Nanobody mutations against an Enterobacteriaceae prophage protein

The nanobody covers a largely helical surface of an Enterobacteriaceae prophage protein, where hydrophobic side chains lie among polar and charged ones. All structures and outcomes here come from computation, and no affinity has been measured.

Target: MNINLIYRHPCELEIESLLSREELYPDTFTLADRTTERLTRARTGLVHVMNEILPSVGGEQATVINSWLQKVTSLIDISLIDAESAK

Starting nanobody: QVQLQESGGGLVQAGGSLRLSCVASGRISSISAMVWFRQAPGKERKFVAAIVDDEIKYAESVKGRFTISRDNAKNTVHLQMNSLKPEDTAVYYCHSWFFNDTGDYWGKGTQVTVSS

Co-folded model of the target and the binder:
């Protein structure tokens, strides 16, 4: 077991896109853009749990949790598509 | 890595039909969404249609004329385009999201040209 994985809080995950559109182009950032950016960050966290954490937990419950996280991820994706289609 | 390849574009007269296909290959076991976008010359890329799980969405400008479908056995998504208009002229791109990845995957695009 990797001791560093035990001590990492989910919010300490490295996210390559630290420069959001809001930080680069503040005058054009809207409430809808902020919502989309937050949903994308949430999706990144779910993907991290499914790829990096649940495999090391293993077992039947990890499989069930993964299935539920895929459903939650799909709802985020539907919401992101709804936002895109409204443009 | 995932690769997306579009096909089925071409030149068609207004009122005609085309069927686009997008084939995904590579590490494709965890597809969340398959999406079609299009980009007309000098314009931004615009949403056309998407299928996520069992939900299907269309842009208002194509609703009733275009139909998206998915063949999971072949990892292929189709876009049936009927009643084509000159305004539908664009490069059409296939785009996908995956459960196991946060990356964006885009095809090379396929040209659709609708003449009057």
């Amino acid at each position: 077991m990797n001791i560093n994985l035990i001590y990492r809080h989910p919010c300490e995950l490295e996210i390559e896109s630290l420069l959001s559109r809001e930080e680069l182009y503040p005058d054009t950032f809207t409430l809808a853009d902020r919502t989309t950016e937050r949903l994308t960050r949430a999706r990144t966290g779910l993907v991290h749990v499914m790829n990096e954490i649940l495999p090391s937990v293993g077992g039947e419950q990890a499989t069930v949790i993964n299935s539920w996280l895929q459903k939650v991820t799909s709802l985020i994706d539907i919401s992101l598509i709804d936002a895109e289609s409204a443009k | 890595q995932v690769q997306l390849q579009e096909s089925g574009g071409g030149l068609v007269q207004a009122g005609g039909s085309l069927r686009l296909s997008c084939v995904a290959s590579g590490r494709i076991s965890s597809i969340s969404a398959m999406v079609w976008f299009r980009q007309a010359p000098g314009k931004e890329r615009k949403f056309v249609a998407a299928i996520v799980d069992d939900e299907i969405k269309y842009a208002e400008s194509v609703k009733g004329r275009f139909t998206i479908s998915r063949d999971n056995a072949k990892n292929t998504v189709h876009l049936q385009m009927n009643s084509l208009k000159p305004e539908d002229t664009a490069v059409y791109y296939c785009h996908s999201w995956f459960f196991n990845d946060t990356g964006d995957y885009w095809g090379k695009g396929t040209q659709v040209t609708v003449s009057s």

Numbering runs sequentially along each chain, without an antibody numbering scheme. Each round mutates the running best, initially the starting nanobody. Residues belong to the nanobody unless marked as the target's.

1. Where does the V52I+D101V variant land relative to the running best? Result: Below it in the predictions. V52 in CDR2 rests against target S74, I78 and I81, and D101 in CDR3 hydrogen-bonds through its backbone to target R43. The variant cannot be placed reliably, so the cause is unclear.

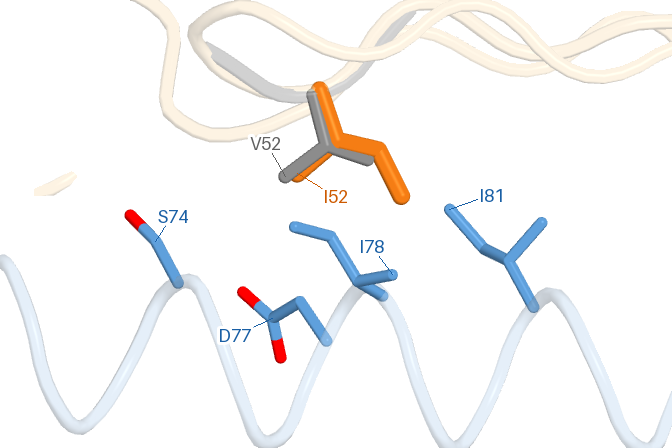
V52I laid onto the earlier design's pose near target S74, I78 and I81, with the old side chain gray, the new one orange and target residues blue. Dashes in these pictures mark polar contacts in a single prediction; the description keeps to bonds found in a majority of the models.

2. Is W97R+F99Y expected to be affinity-enhancing or affinity-reducing? Result: Expected to be enhancing, and both mutations carry forward. In CDR3, Y99 keeps phenylalanine's packing on target Q70 and T73 and adds a hydrogen bond to target S74. W97 lies against target D77, L80 and I81, whereas R97 meets target R43 despite their like charges. The new hydroxyl plausibly helps, but neither mutation is tested alone.

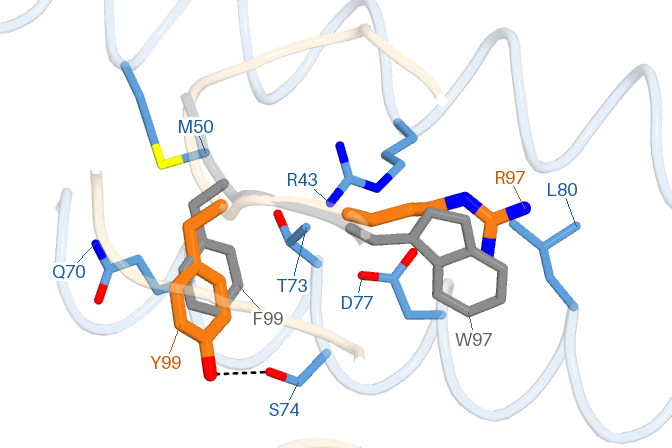
W97R+F99Y with target R43, Q70, T73, S74 and D77.

3. Evaluate S32H+Y99N: better binder, worse binder, or equivalent? Result: Predicted worse binder. In CDR1, H32 retains serine's hydrogen bond to target D77 and adds one to target S74. N99 gives up tyrosine's contacts and only grazes target V47 and M50, a loss that may outweigh the gain.

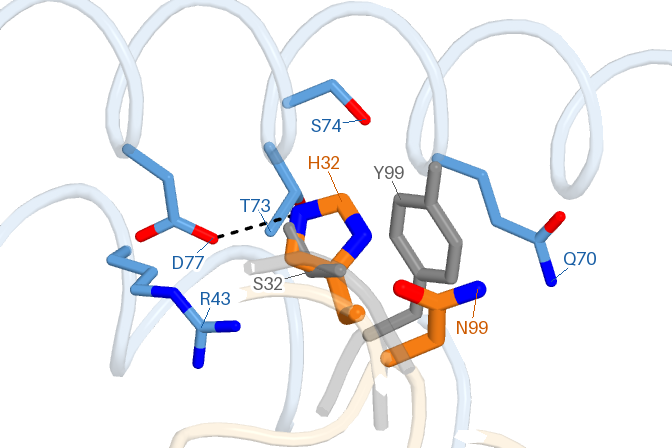
S32H+Y99N with target Q70, T73, S74 and D77.

4. Where does V35F+Y99Q land relative to the running best? Result: Predicted far below it. V35 in CDR1 touches target I81, where phenylalanine might crowd, and glutamine removes the ring at 99. With no dependable model of the complex, both explanations are tentative.

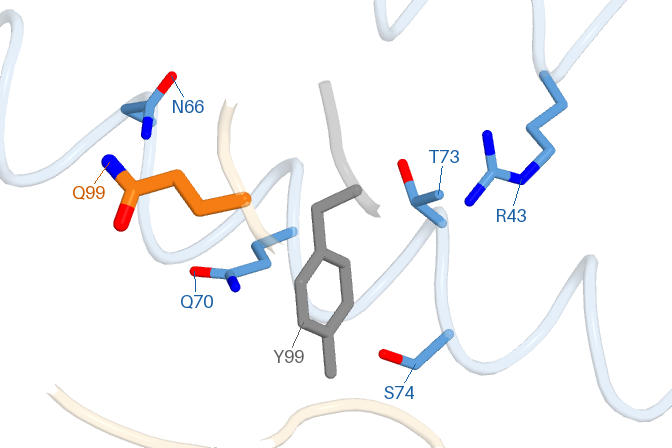
Y99Q with target Q70, T73 and S74.

5. Is N100Y+D101T expected to enhance or reduce affinity? Result: Expected to do neither. Both CDR3 positions keep their backbone hydrogen bonds, to target N51 and R43 respectively. Y100 also packs on target M50 and N51 and hydrogen-bonds to target N66 and Q70, yet the pair brings no clear gain.

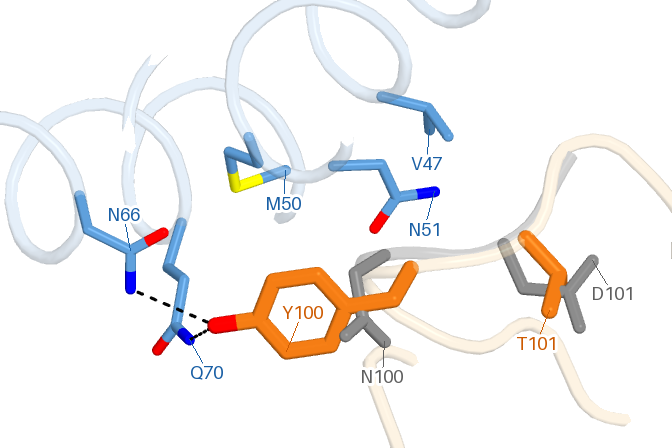
N100Y+D101T with target M50, N51, N66 and Q70.

6. Evaluate K57D+Y99W: better binder, worse binder, or equivalent? Result: Predicted much worse binder, with no trustworthy pose. K57 in CDR2 forms a salt bridge with target D82, which aspartate would probably repel. Tryptophan also lacks the hydroxyl that Y99 offers target S74.

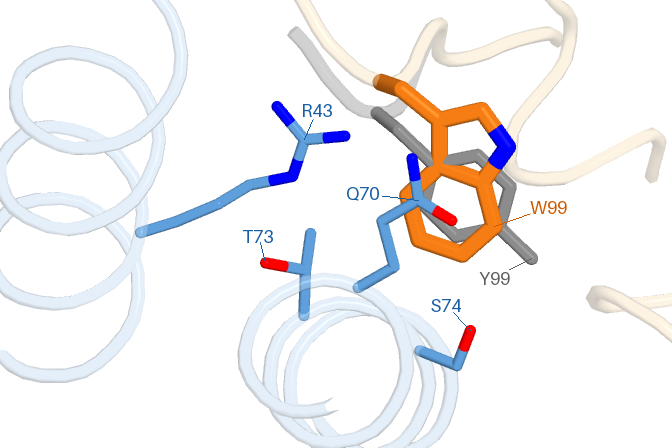
Y99W with target Q70, T73 and S74.

7. Where does A50I land relative to the running best? Result: On par in the predictions. The larger CDR2 side chain keeps contact with target I81 and reaches target I78. Packing of framework F47 on target S85 and of K57 on target D82 disappears, perhaps offsetting this.

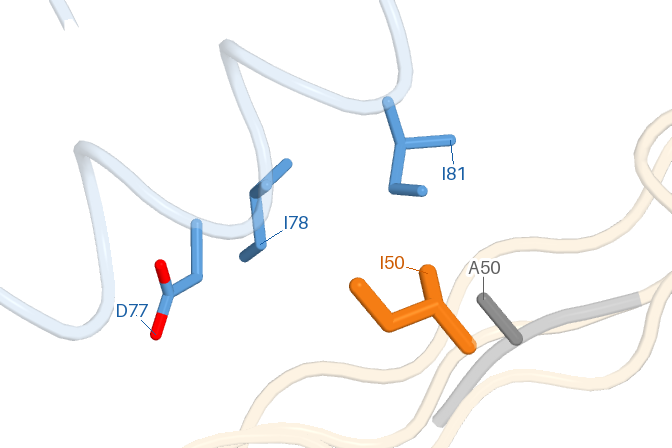
A50I with target I78 and I81.

8. Is N100R expected to be affinity-enhancing or affinity-reducing? Result: Expected to be enhancing, so it joins the running best. The backbone bond to target N51 remains. Arginine adds packing on target M50 and N51 and hydrogen bonds to target N51, N66 and the M50 backbone. Its length and hydrogen-bond donors appear to suit this patch.

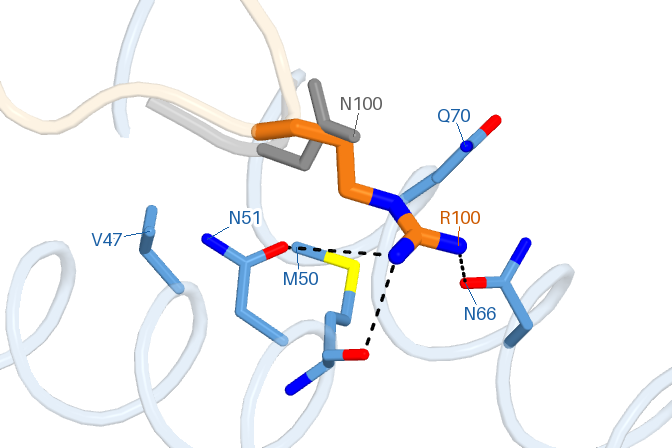
N100R with target M50, N51 and N66.

9. Evaluate A33S+E55I: better binder, worse binder, or equivalent? Result: Predicted better binder, and both mutations are kept. CDR1 position 33 only brushes target D77 before and after. CDR2 position 55 still packs on target I78, whose hydrophobic side chain plausibly prefers isoleucine to glutamate. Framework R45 also gains a salt bridge with target E84. Neither mutation can be credited alone.

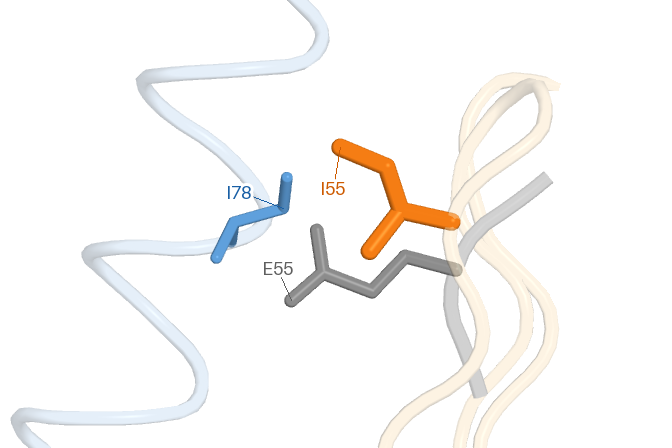
E55I with target I78.

10. Where does F98M+T102R land relative to the running best? Result: Predicted to be on par. In CDR3, M98 preserves the backbone bond to target R43. R102 keeps threonine's packing on target T44 and V47 and adds a hydrogen bond to target H48, without evident benefit.

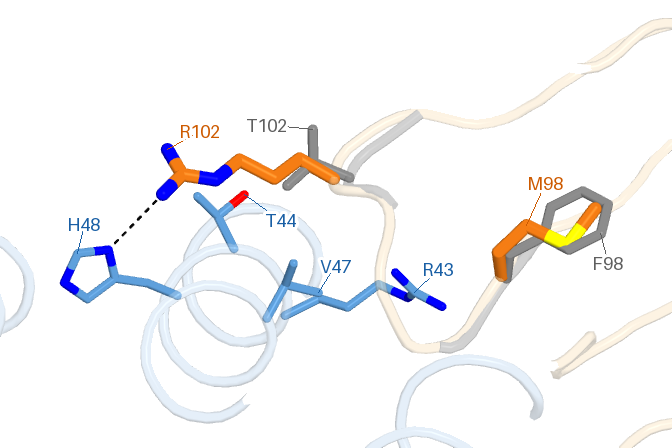
F98M+T102R with target R43, T44, V47 and H48.

11. Is V52S expected to enhance or reduce affinity? Result: Expected to do neither. Serine still touches target I78 and trades packing on target S74 for a hydrogen bond to its backbone. Framework F37 and R45 lose contact with target E84, apparently at little net cost.

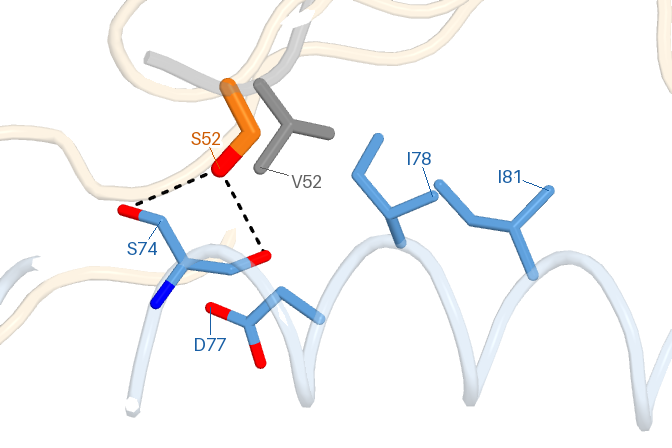
V52S with target S74 and I78.

12. Evaluate I55V+R100N: better binder, worse binder, or equivalent? Result: Predicted worse binder. V55 still packs on target I78, but N100 retains only the backbone bond to target N51. Since this undoes the gain of round 8, losing arginine is the likelier cause.

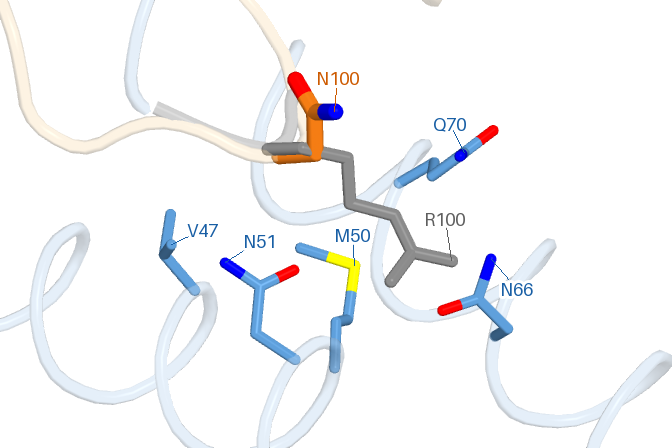
R100N with target M50, N51 and N66.

13. Where does S32R+D53E land relative to the running best? Result: Far below it in the predictions. In CDR2, E53 hydrogen-bonds to target S74, which D53 hardly reaches. However, R32 loses serine's bond to target D77 and finds no stable partner. R97, which in the running best packs on target D77 and L80, loses both, suggesting a wider disturbance.

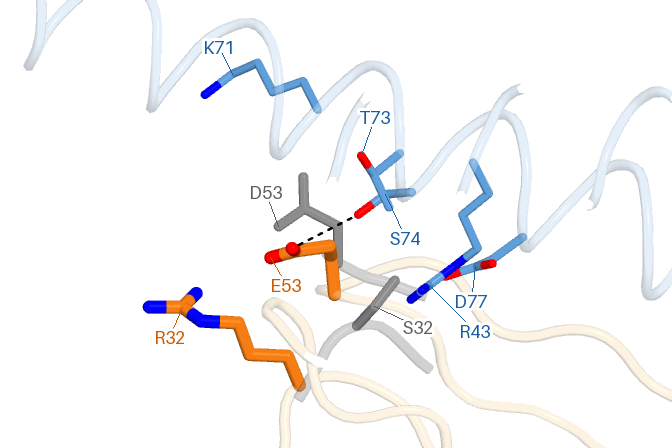
S32R+D53E with target S74 and D77.

14. Is S32E+F98Y expected to be affinity-enhancing or affinity-reducing? Result: Expected to be strongly reducing. Y98 keeps the backbone bond to target R43. E32 forms a salt bridge with that arginine but puts negative charge beside target D77, a plausible penalty. R97 again loses its packing on target D77 and L80, though it gains a salt bridge to the aspartate.

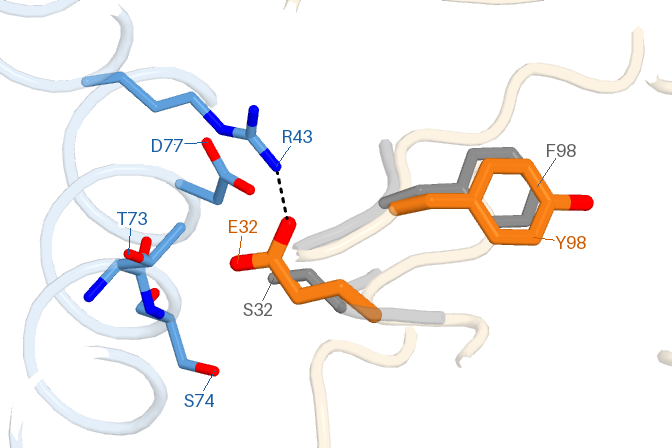
S32E+F98Y with target R43 and D77.

15. Evaluate T102R: better binder, worse binder, or equivalent? Result: Predicted equivalent. Arginine again holds target T44 and V47 and bonds to target H48, while R100 loses a hydrogen bond to target N51. Comparison with round 10 suggests that F98M is also roughly neutral.

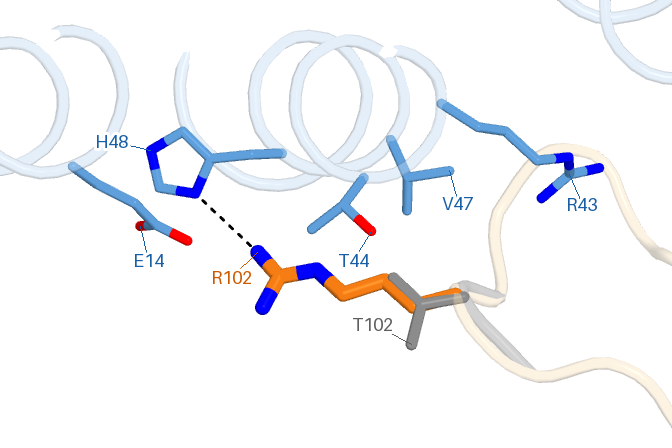
T102R with target T44, V47 and H48.

16. Where does D53L+Y99L land relative to the running best? Result: Predicted below it. L53 packs on target S74, and L99 still covers target Q70 and T73. Leucine cannot supply tyrosine's hydrogen bond to target S74, which may contribute to the decline.

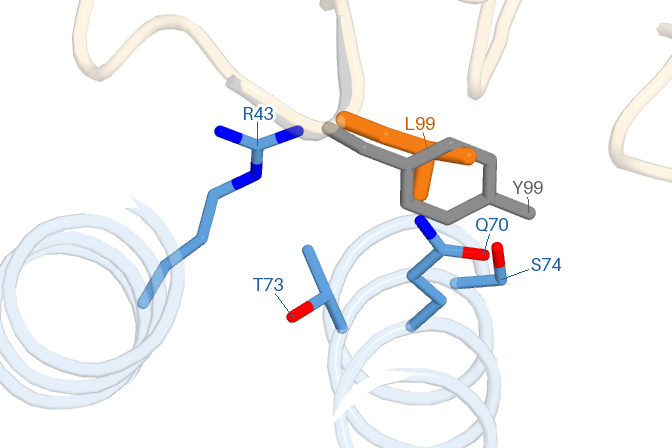
Y99L with target Q70, T73 and S74.

17. Is I55V+T102P expected to enhance or reduce affinity? Result: Expected to do neither. V55 stays on target I78, while P102 keeps target T44 and lets go of target V47. The apparent tolerance of valine supports R100N as the cause in round 12.

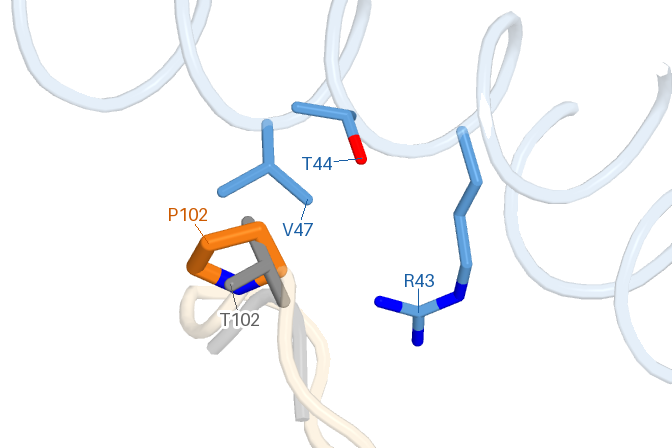
T102P with target T44 and V47.

The overall best is the round 9 design, carrying A33S+E55I+W97R+F99Y+N100R. It is predicted to bind far better than the start, with moderate confidence in its modelled interface.

Final nanobody: QVQLQESGGGLVQAGGSLRLSCVASGRISSISSMVWFRQAPGKERKFVAAIVDDIIKYAESVKGRFTISRDNAKNTVHLQMNSLKPEDTAVYYCHSRFYRDTGDYWGKGTQVTVSS

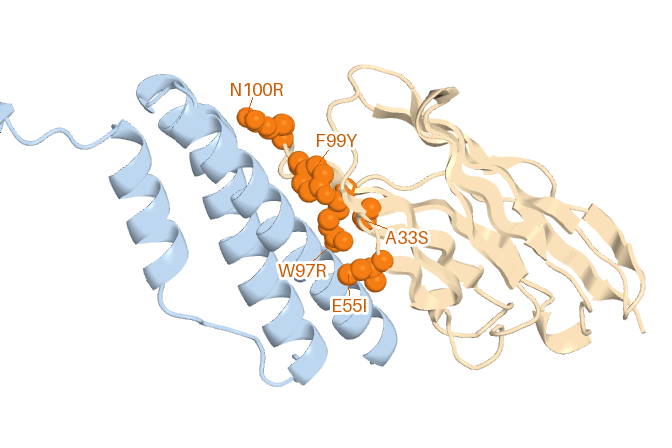
The final complex, with the target pale blue, the nanobody pale orange and side chains that differ from the start as orange spheres.

Against this target, the predictions favor a long hydrogen-bond donor, arginine, at 100, facing target M50, N51 and N66. This is the only gain isolated to one mutation. They also favor tyrosine at 99, packing on target Q70 and T73 and bonding to target S74, and a small serine at 32 beside target D77. Every variant replacing either fares worse, although each carries a second mutation.

The favored design sets hydrophobic V35, F47, V52 and I55 against the target's I78 and I81 patch, R97 against target D77 and L80, and positive R45 and K57 against target E84 and D82. Positions 98 and 101 hold target R43 through their backbones and seem to allow some side-chain variety, as do 50 and 102. The predictions argue against bulky or charged residues at 32, replacing Y99, shortening R100 to asparagine and, tentatively, placing an acid opposite target D82.